Designing a minibinder for molybdopterin synthase

The target is the catalytic subunit of a fungal molybdopterin synthase, an enzyme that helps build the molybdenum cofactor.

Target sequence: MPGIDNCKVSEDPLLVQELIDLVKDDGAGAISTFLGTTRNVFEDKQVKTLSYEGYVPMAEKMLYQIIAEAREKWSLINCAIHHKIGEVPVGETSVIVVVSSKHRRASLEACHFLIDELKARVPIWKKEIFVDGTAIWKENCHC

Starting binder, 63 residues: QEETEAEEAYRQLKELEKQADSGNLDIAELRRLLAIIKGLEPEYREFFLRGLMRILAQAIARR

The site spans helix, strand and loop, in the target stretches from Glu53 to Gln65, Lys119 to Trp125 and Ile136 to Asn140. All structures and binding changes here are computed predictions, not measurements. The starting binder, which the model cannot place reliably, is the first running best.

1. What do A6D and Y10A do in the binder's first helix? Neither Ala6 nor Tyr10 has known contacts. The predicted effect is negative. With the binder still unplaced, contacts offer no explanation.

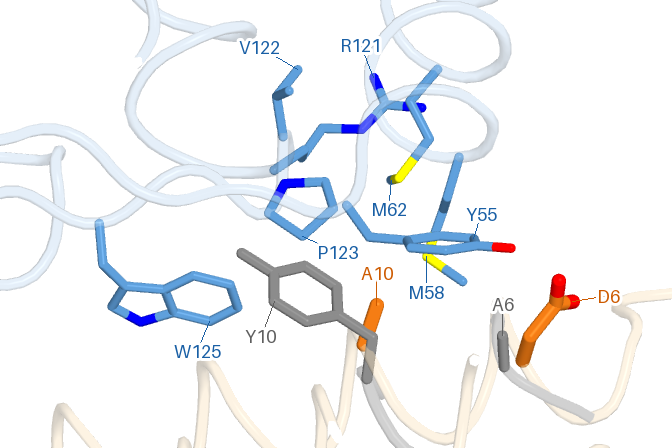
Y10A and A6D near target Met58, Arg121 and Pro123, with old side chains gray, new ones orange and target residues blue. In every panel, a dashed line is a polar contact in that particular model; the discussion ignores those that don't recur across predictions.

2. How does T4D fare? Binder Thr4, in the same helix, has no established partner. Predicted binding is essentially unchanged, and the position on the target remains uncertain.

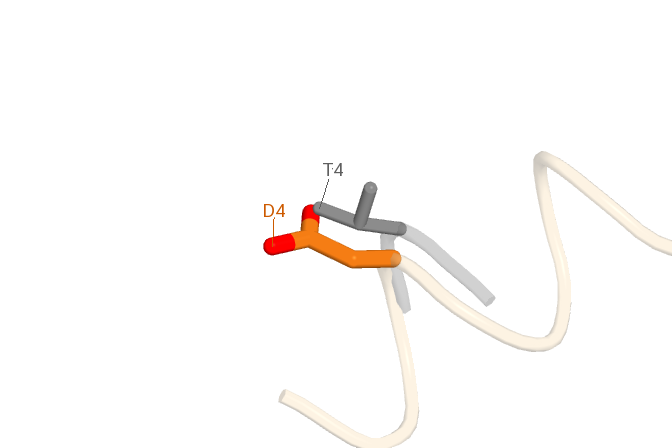
T4D, with no target residue close enough to draw.

3. What about E7F with R54Q? Binder Glu7 and Arg54, in the first and third helices, have no known contacts yet. Removing both charges is expected to hurt, and no reliable pose emerges to show why.

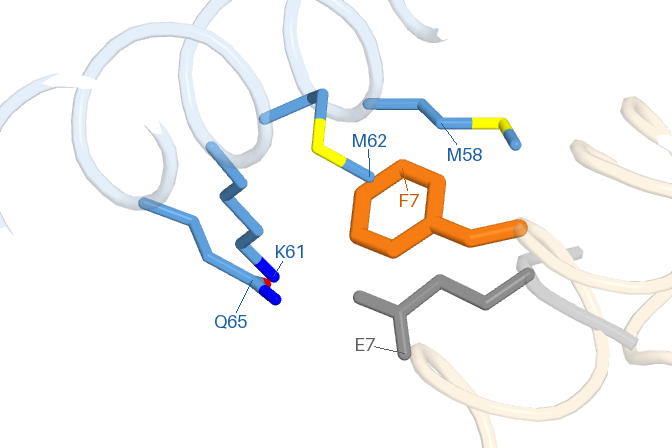
E7F near target Met58, Lys61, Met62 and Gln65.

4. What follows from E3F, Y10F, E17L and D21N? These binder positions, in the opening loop and first helix, also lack known partners. The set is expected to help and becomes the running best. The binder now docks: Phe3 lies against target Met58, Lys61 and Met62, Phe10 against Arg121, Val122 and Pro123, Leu17 against Trp125, Trp137 and Lys138, and Asn21 against Ile136. A less acidic, greasier face probably suits this surface, though no single edit can be credited.

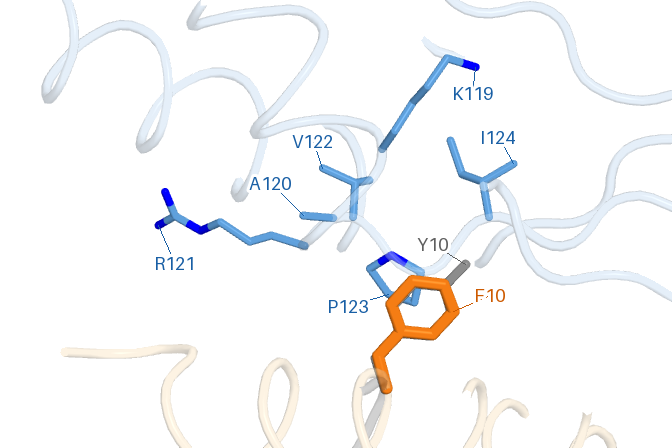
Y10F beside target Arg121, Val122 and Pro123, with the old binder laid onto the new pose.

5. How do Q1S and L13S compare? Binder Gln1 grazes target Gln65, and Leu13 rests on target Trp125. The predicted effect is strongly positive, and both edits are carried forward. Ser1 has no lasting contact, while Ser13 still meets Trp125. A smaller side chain may let the helix settle closer, but the edits are not tested separately.

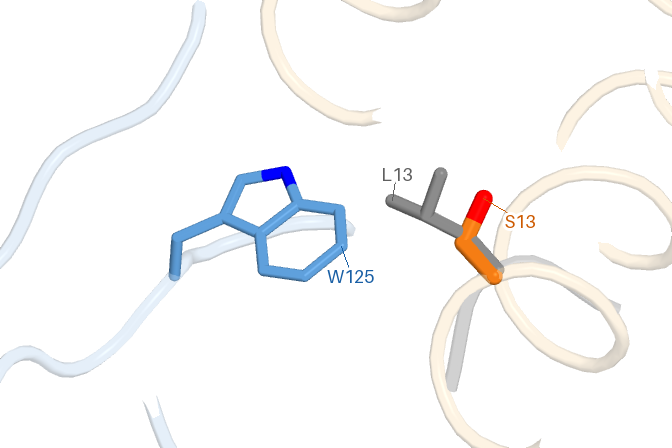
L13S beside target Trp125.

6. What comes of F3M and K18M? Binder Phe3 covers target Met58, Lys61 and Met62, while Lys18 lies against target Glu139. The pair is expected to hurt. Binder Met3 loses Met58, and Met18 keeps Glu139 without a complementary charge. Either difference could matter.

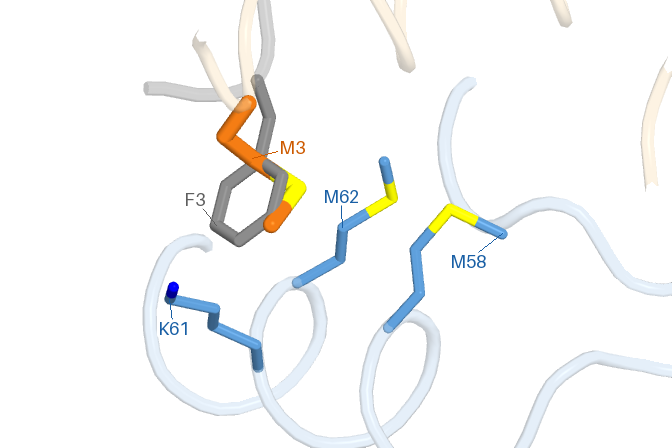
F3M beside target Met58, Lys61 and Met62.

7. What happens with E7G, Q12R, N24E and F48M? Binder Glu7 touches target Met62 and forms a salt bridge with Arg121, and Phe48 meets target Met58 and Pro123. Binder Gln12 and Asn24 have no stable contacts. The predicted effect is negative. Gly7 only brushes its neighbors, Met48 loses contact, and binder Asn21 leaves target Ile136. The missing bridge and ring are plausible causes, and glycine may also loosen the helix.

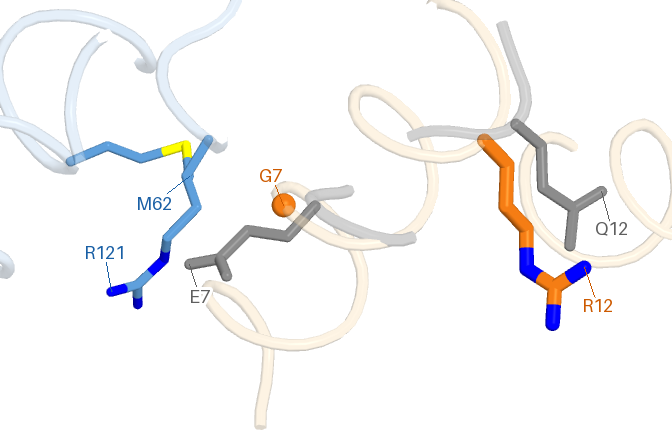
E7G and Q12R, with target Met62 and Arg121.

8. Where do F3M, E7D, N21V and Q58Y lead? Binder Phe3 and Glu7 share target Met62, and Glu7 pairs with Arg121. Binder Asn21 and Gln58 both hydrogen-bond to the backbone of target Trp137. This combination is expected to hurt badly. No dependable pose survives, perhaps because both ends of the interface change together: aspartate has less reach, and valine's side chain cannot hydrogen-bond.

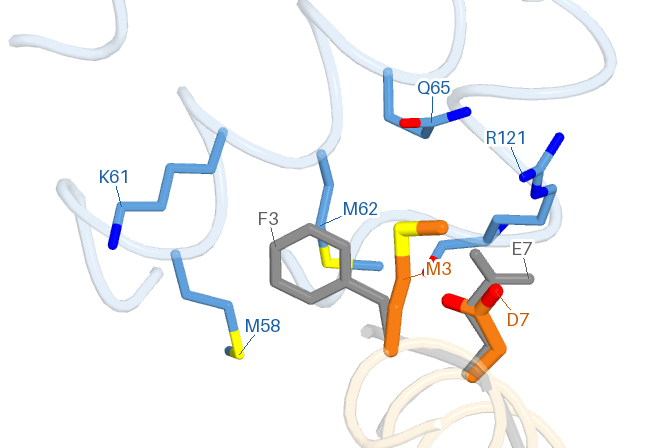
F3M and E7D near target Met58, Met62 and Arg121, with the variant laid onto the earlier pose.

9. What do E7Q, F10Y, A20V and Q58E bring? Binder Glu7 bridges to target Arg121, Phe10 lies along target Ala120 to Pro123, Gln58 bonds to target Trp137, and Ala20 has no regular partner. The predicted effect is strongly negative. Gln7 gains a hydrogen bond to target Gln65 and Tyr10 one to the Val122 backbone. These apparently cannot offset the losses, which include the salt bridge and the Trp137 contact at binder position 58.

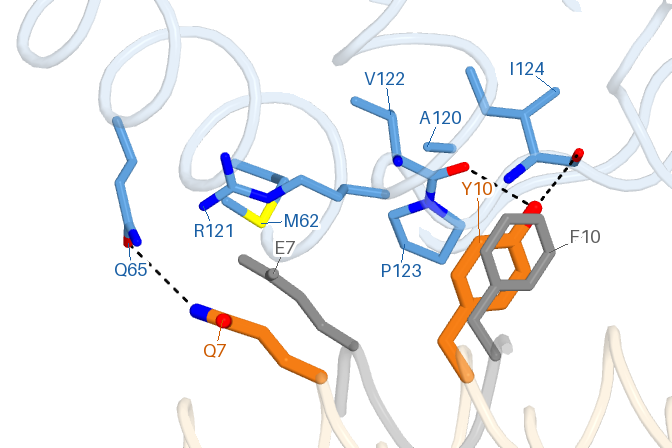
F10Y and E7Q among target Met62, Gln65, Arg121 and Val122.

10. What does Q58M do alone? Binder Gln58 rests on target Trp137 and hydrogen-bonds to its backbone. The expected effect is neutral, so the running best stands. The methionine keeps the packing without the bond, suggesting that this bond is dispensable.

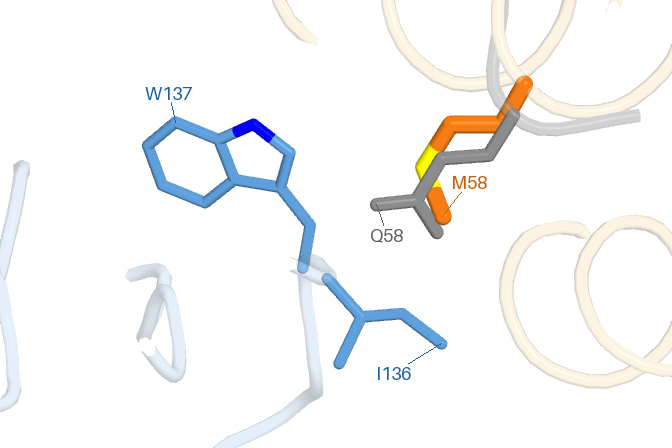
Q58M beside target Ile136 and Trp137.

11. How about S13K, N21Y, Y44F and R54F? Binder Ser13 meets target Trp125, Asn21 meets Ile136 and Trp137, and Tyr44 meets Tyr55 and Met58. Binder Arg54 lies on target Trp137 and forms a salt bridge with Glu53. Together the edits are expected to hurt severely. The binder can no longer be placed, possibly through crowding at positions 13 and 21 or loss of the bridge.

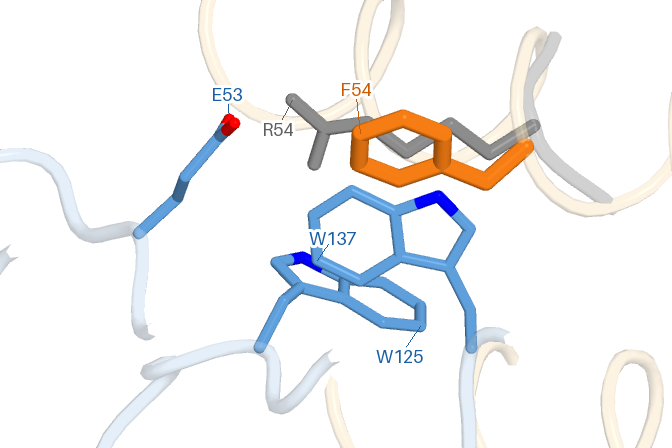
R54F near target Glu53, Trp125 and Trp137, with the variant laid onto the earlier pose.

12. What results from F10Y, E43V, F47Y and F48H? Binder Phe10, Phe47 and Phe48 gather around target Pro123, while Glu43 skims target Tyr55. A large negative effect is predicted, and the pose becomes unreliable. Each ring gains a polar group, which may be costly to bury here.

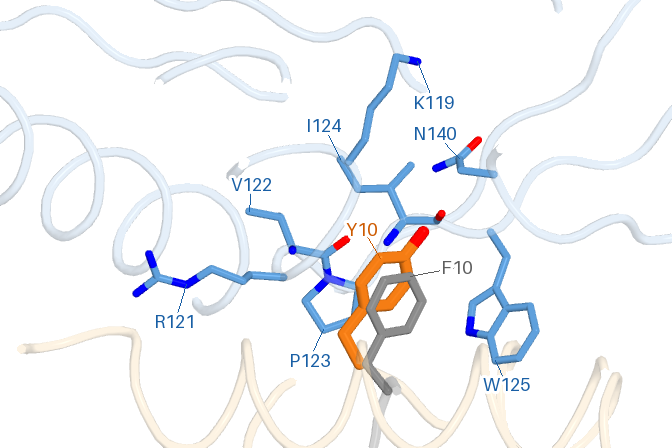
F10Y near target Arg121, Pro123 and Trp125, with the variant laid onto the earlier pose.

13. How do E7A, L49M, M53Q and R54L play out? Binder Glu7 and Arg54 pair with target Arg121 and Glu53, whereas binder Leu49 and Met53 make no sustained contact. The predicted effect is sharply negative. Ala7 just reaches target Met62, and Leu54 lies on Trp125 and Trp137. Losing both salt bridges is the likeliest reason.

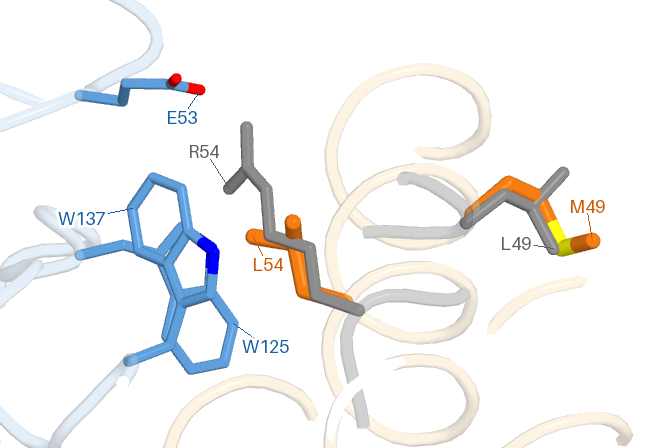
R54L and L49M, with target Glu53, Trp125 and Trp137.

14. What is the effect of F10L with R54K? Binder Phe10 spans target Ala120 to Pro123, and Arg54 contacts target Glu53 and Trp137. These edits are expected to hurt. Lys54 keeps the salt bridge and adds target Trp125, but Leu10 loses Ala120. Binder Phe47 and Phe48 also lose target Met58 and Pro123, respectively, so poorer packing may be responsible.

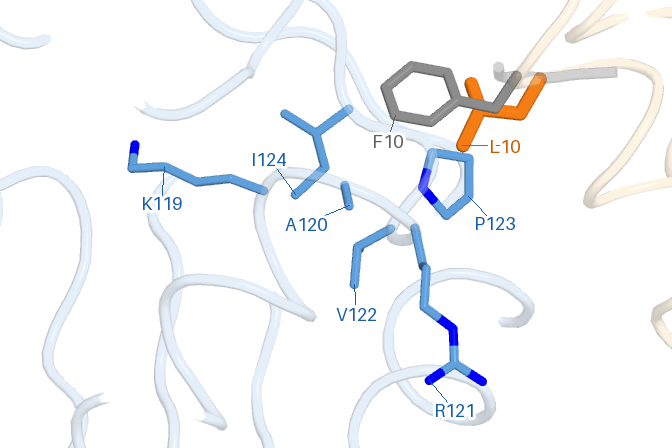
F10L beside target Ala120, Arg121, Val122 and Pro123.

15. What do A6R, L17F, N21K and F47Y produce? Binder Ala6 grazes target Met58, Leu17 and Asn21 adjoin target Trp137, and Phe47 lies among target Gly54, Tyr55, Met58, Pro123 and Trp125. The predicted effect is heavily negative, leaving no trustworthy pose. Every replacement is larger, so crowding is plausible.

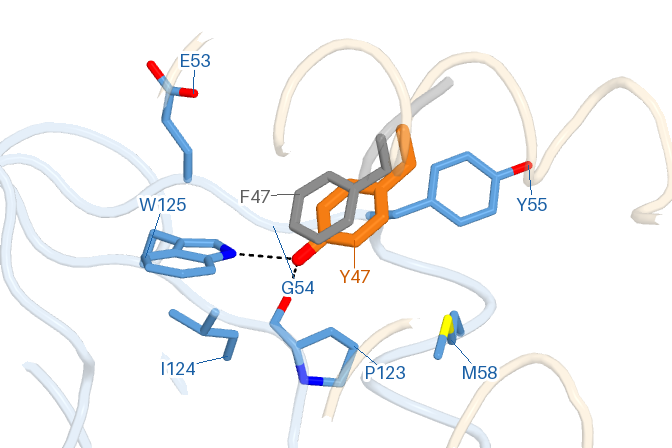
F47Y among target Tyr55, Met58, Pro123 and Trp125.

16. What does K14M change? Binder Lys14 hydrogen-bonds to the backbone of target Lys119 and Ala120 and touches Glu139. The edit is expected to help and is kept. Met14 drops those bonds and lies against target Trp125 and Glu139. Binder Asn21 gains a hydrogen bond to Glu139, and Arg54 reaches Trp125. Covering the tryptophan with a flexible, nonpolar side chain probably outweighs the lost bonds.

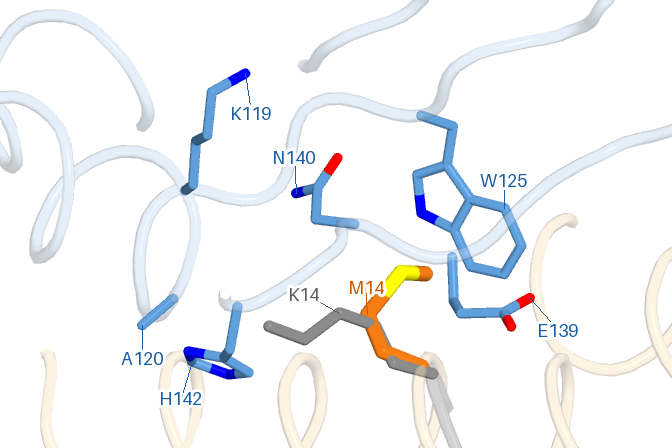
K14M near target Lys119, Ala120, Trp125 and Glu139.

The best design overall carries the edits of rounds 4, 5 and 16. It has a confident modelled interface and far better predicted binding than the start.

Final sequence: SEFTEAEEAFRQSMELLKQANSGNLDIAELRRLLAIIKGLEPEYREFFLRGLMRILAQAIARR

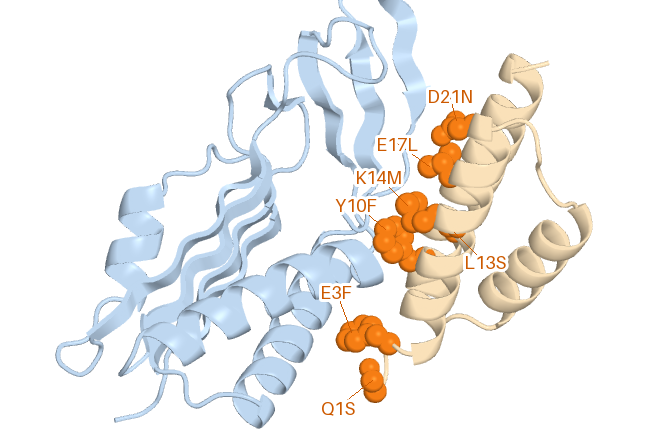
The final complex, with the target pale blue, the binder pale orange and side chains that differ from the start as orange spheres.

What does this target want from a binder? The predictions favor a nonpolar center, with binder Phe3, Phe10, Tyr44, Phe47 and Phe48 covering the surface around target Tyr55, Met58, Met62 and Pro123. Around target Trp125, they favor a small residue at binder position 13, methionine at 14, leucine at 17 and the original Ile55.

At the edges, they favor binder Glu7 opposite target Arg121, binder Arg54 opposite target Glu53, and binder Asn21 bonding to target Trp137 and Glu139. Binder position 58 accepts glutamine or methionine.

They argue against removing the salt bridges, making the phenylalanines smaller or more polar, and enlarging positions 13, 17 and 21. Most of this evidence comes from combined edits, so the individual preferences remain inferences.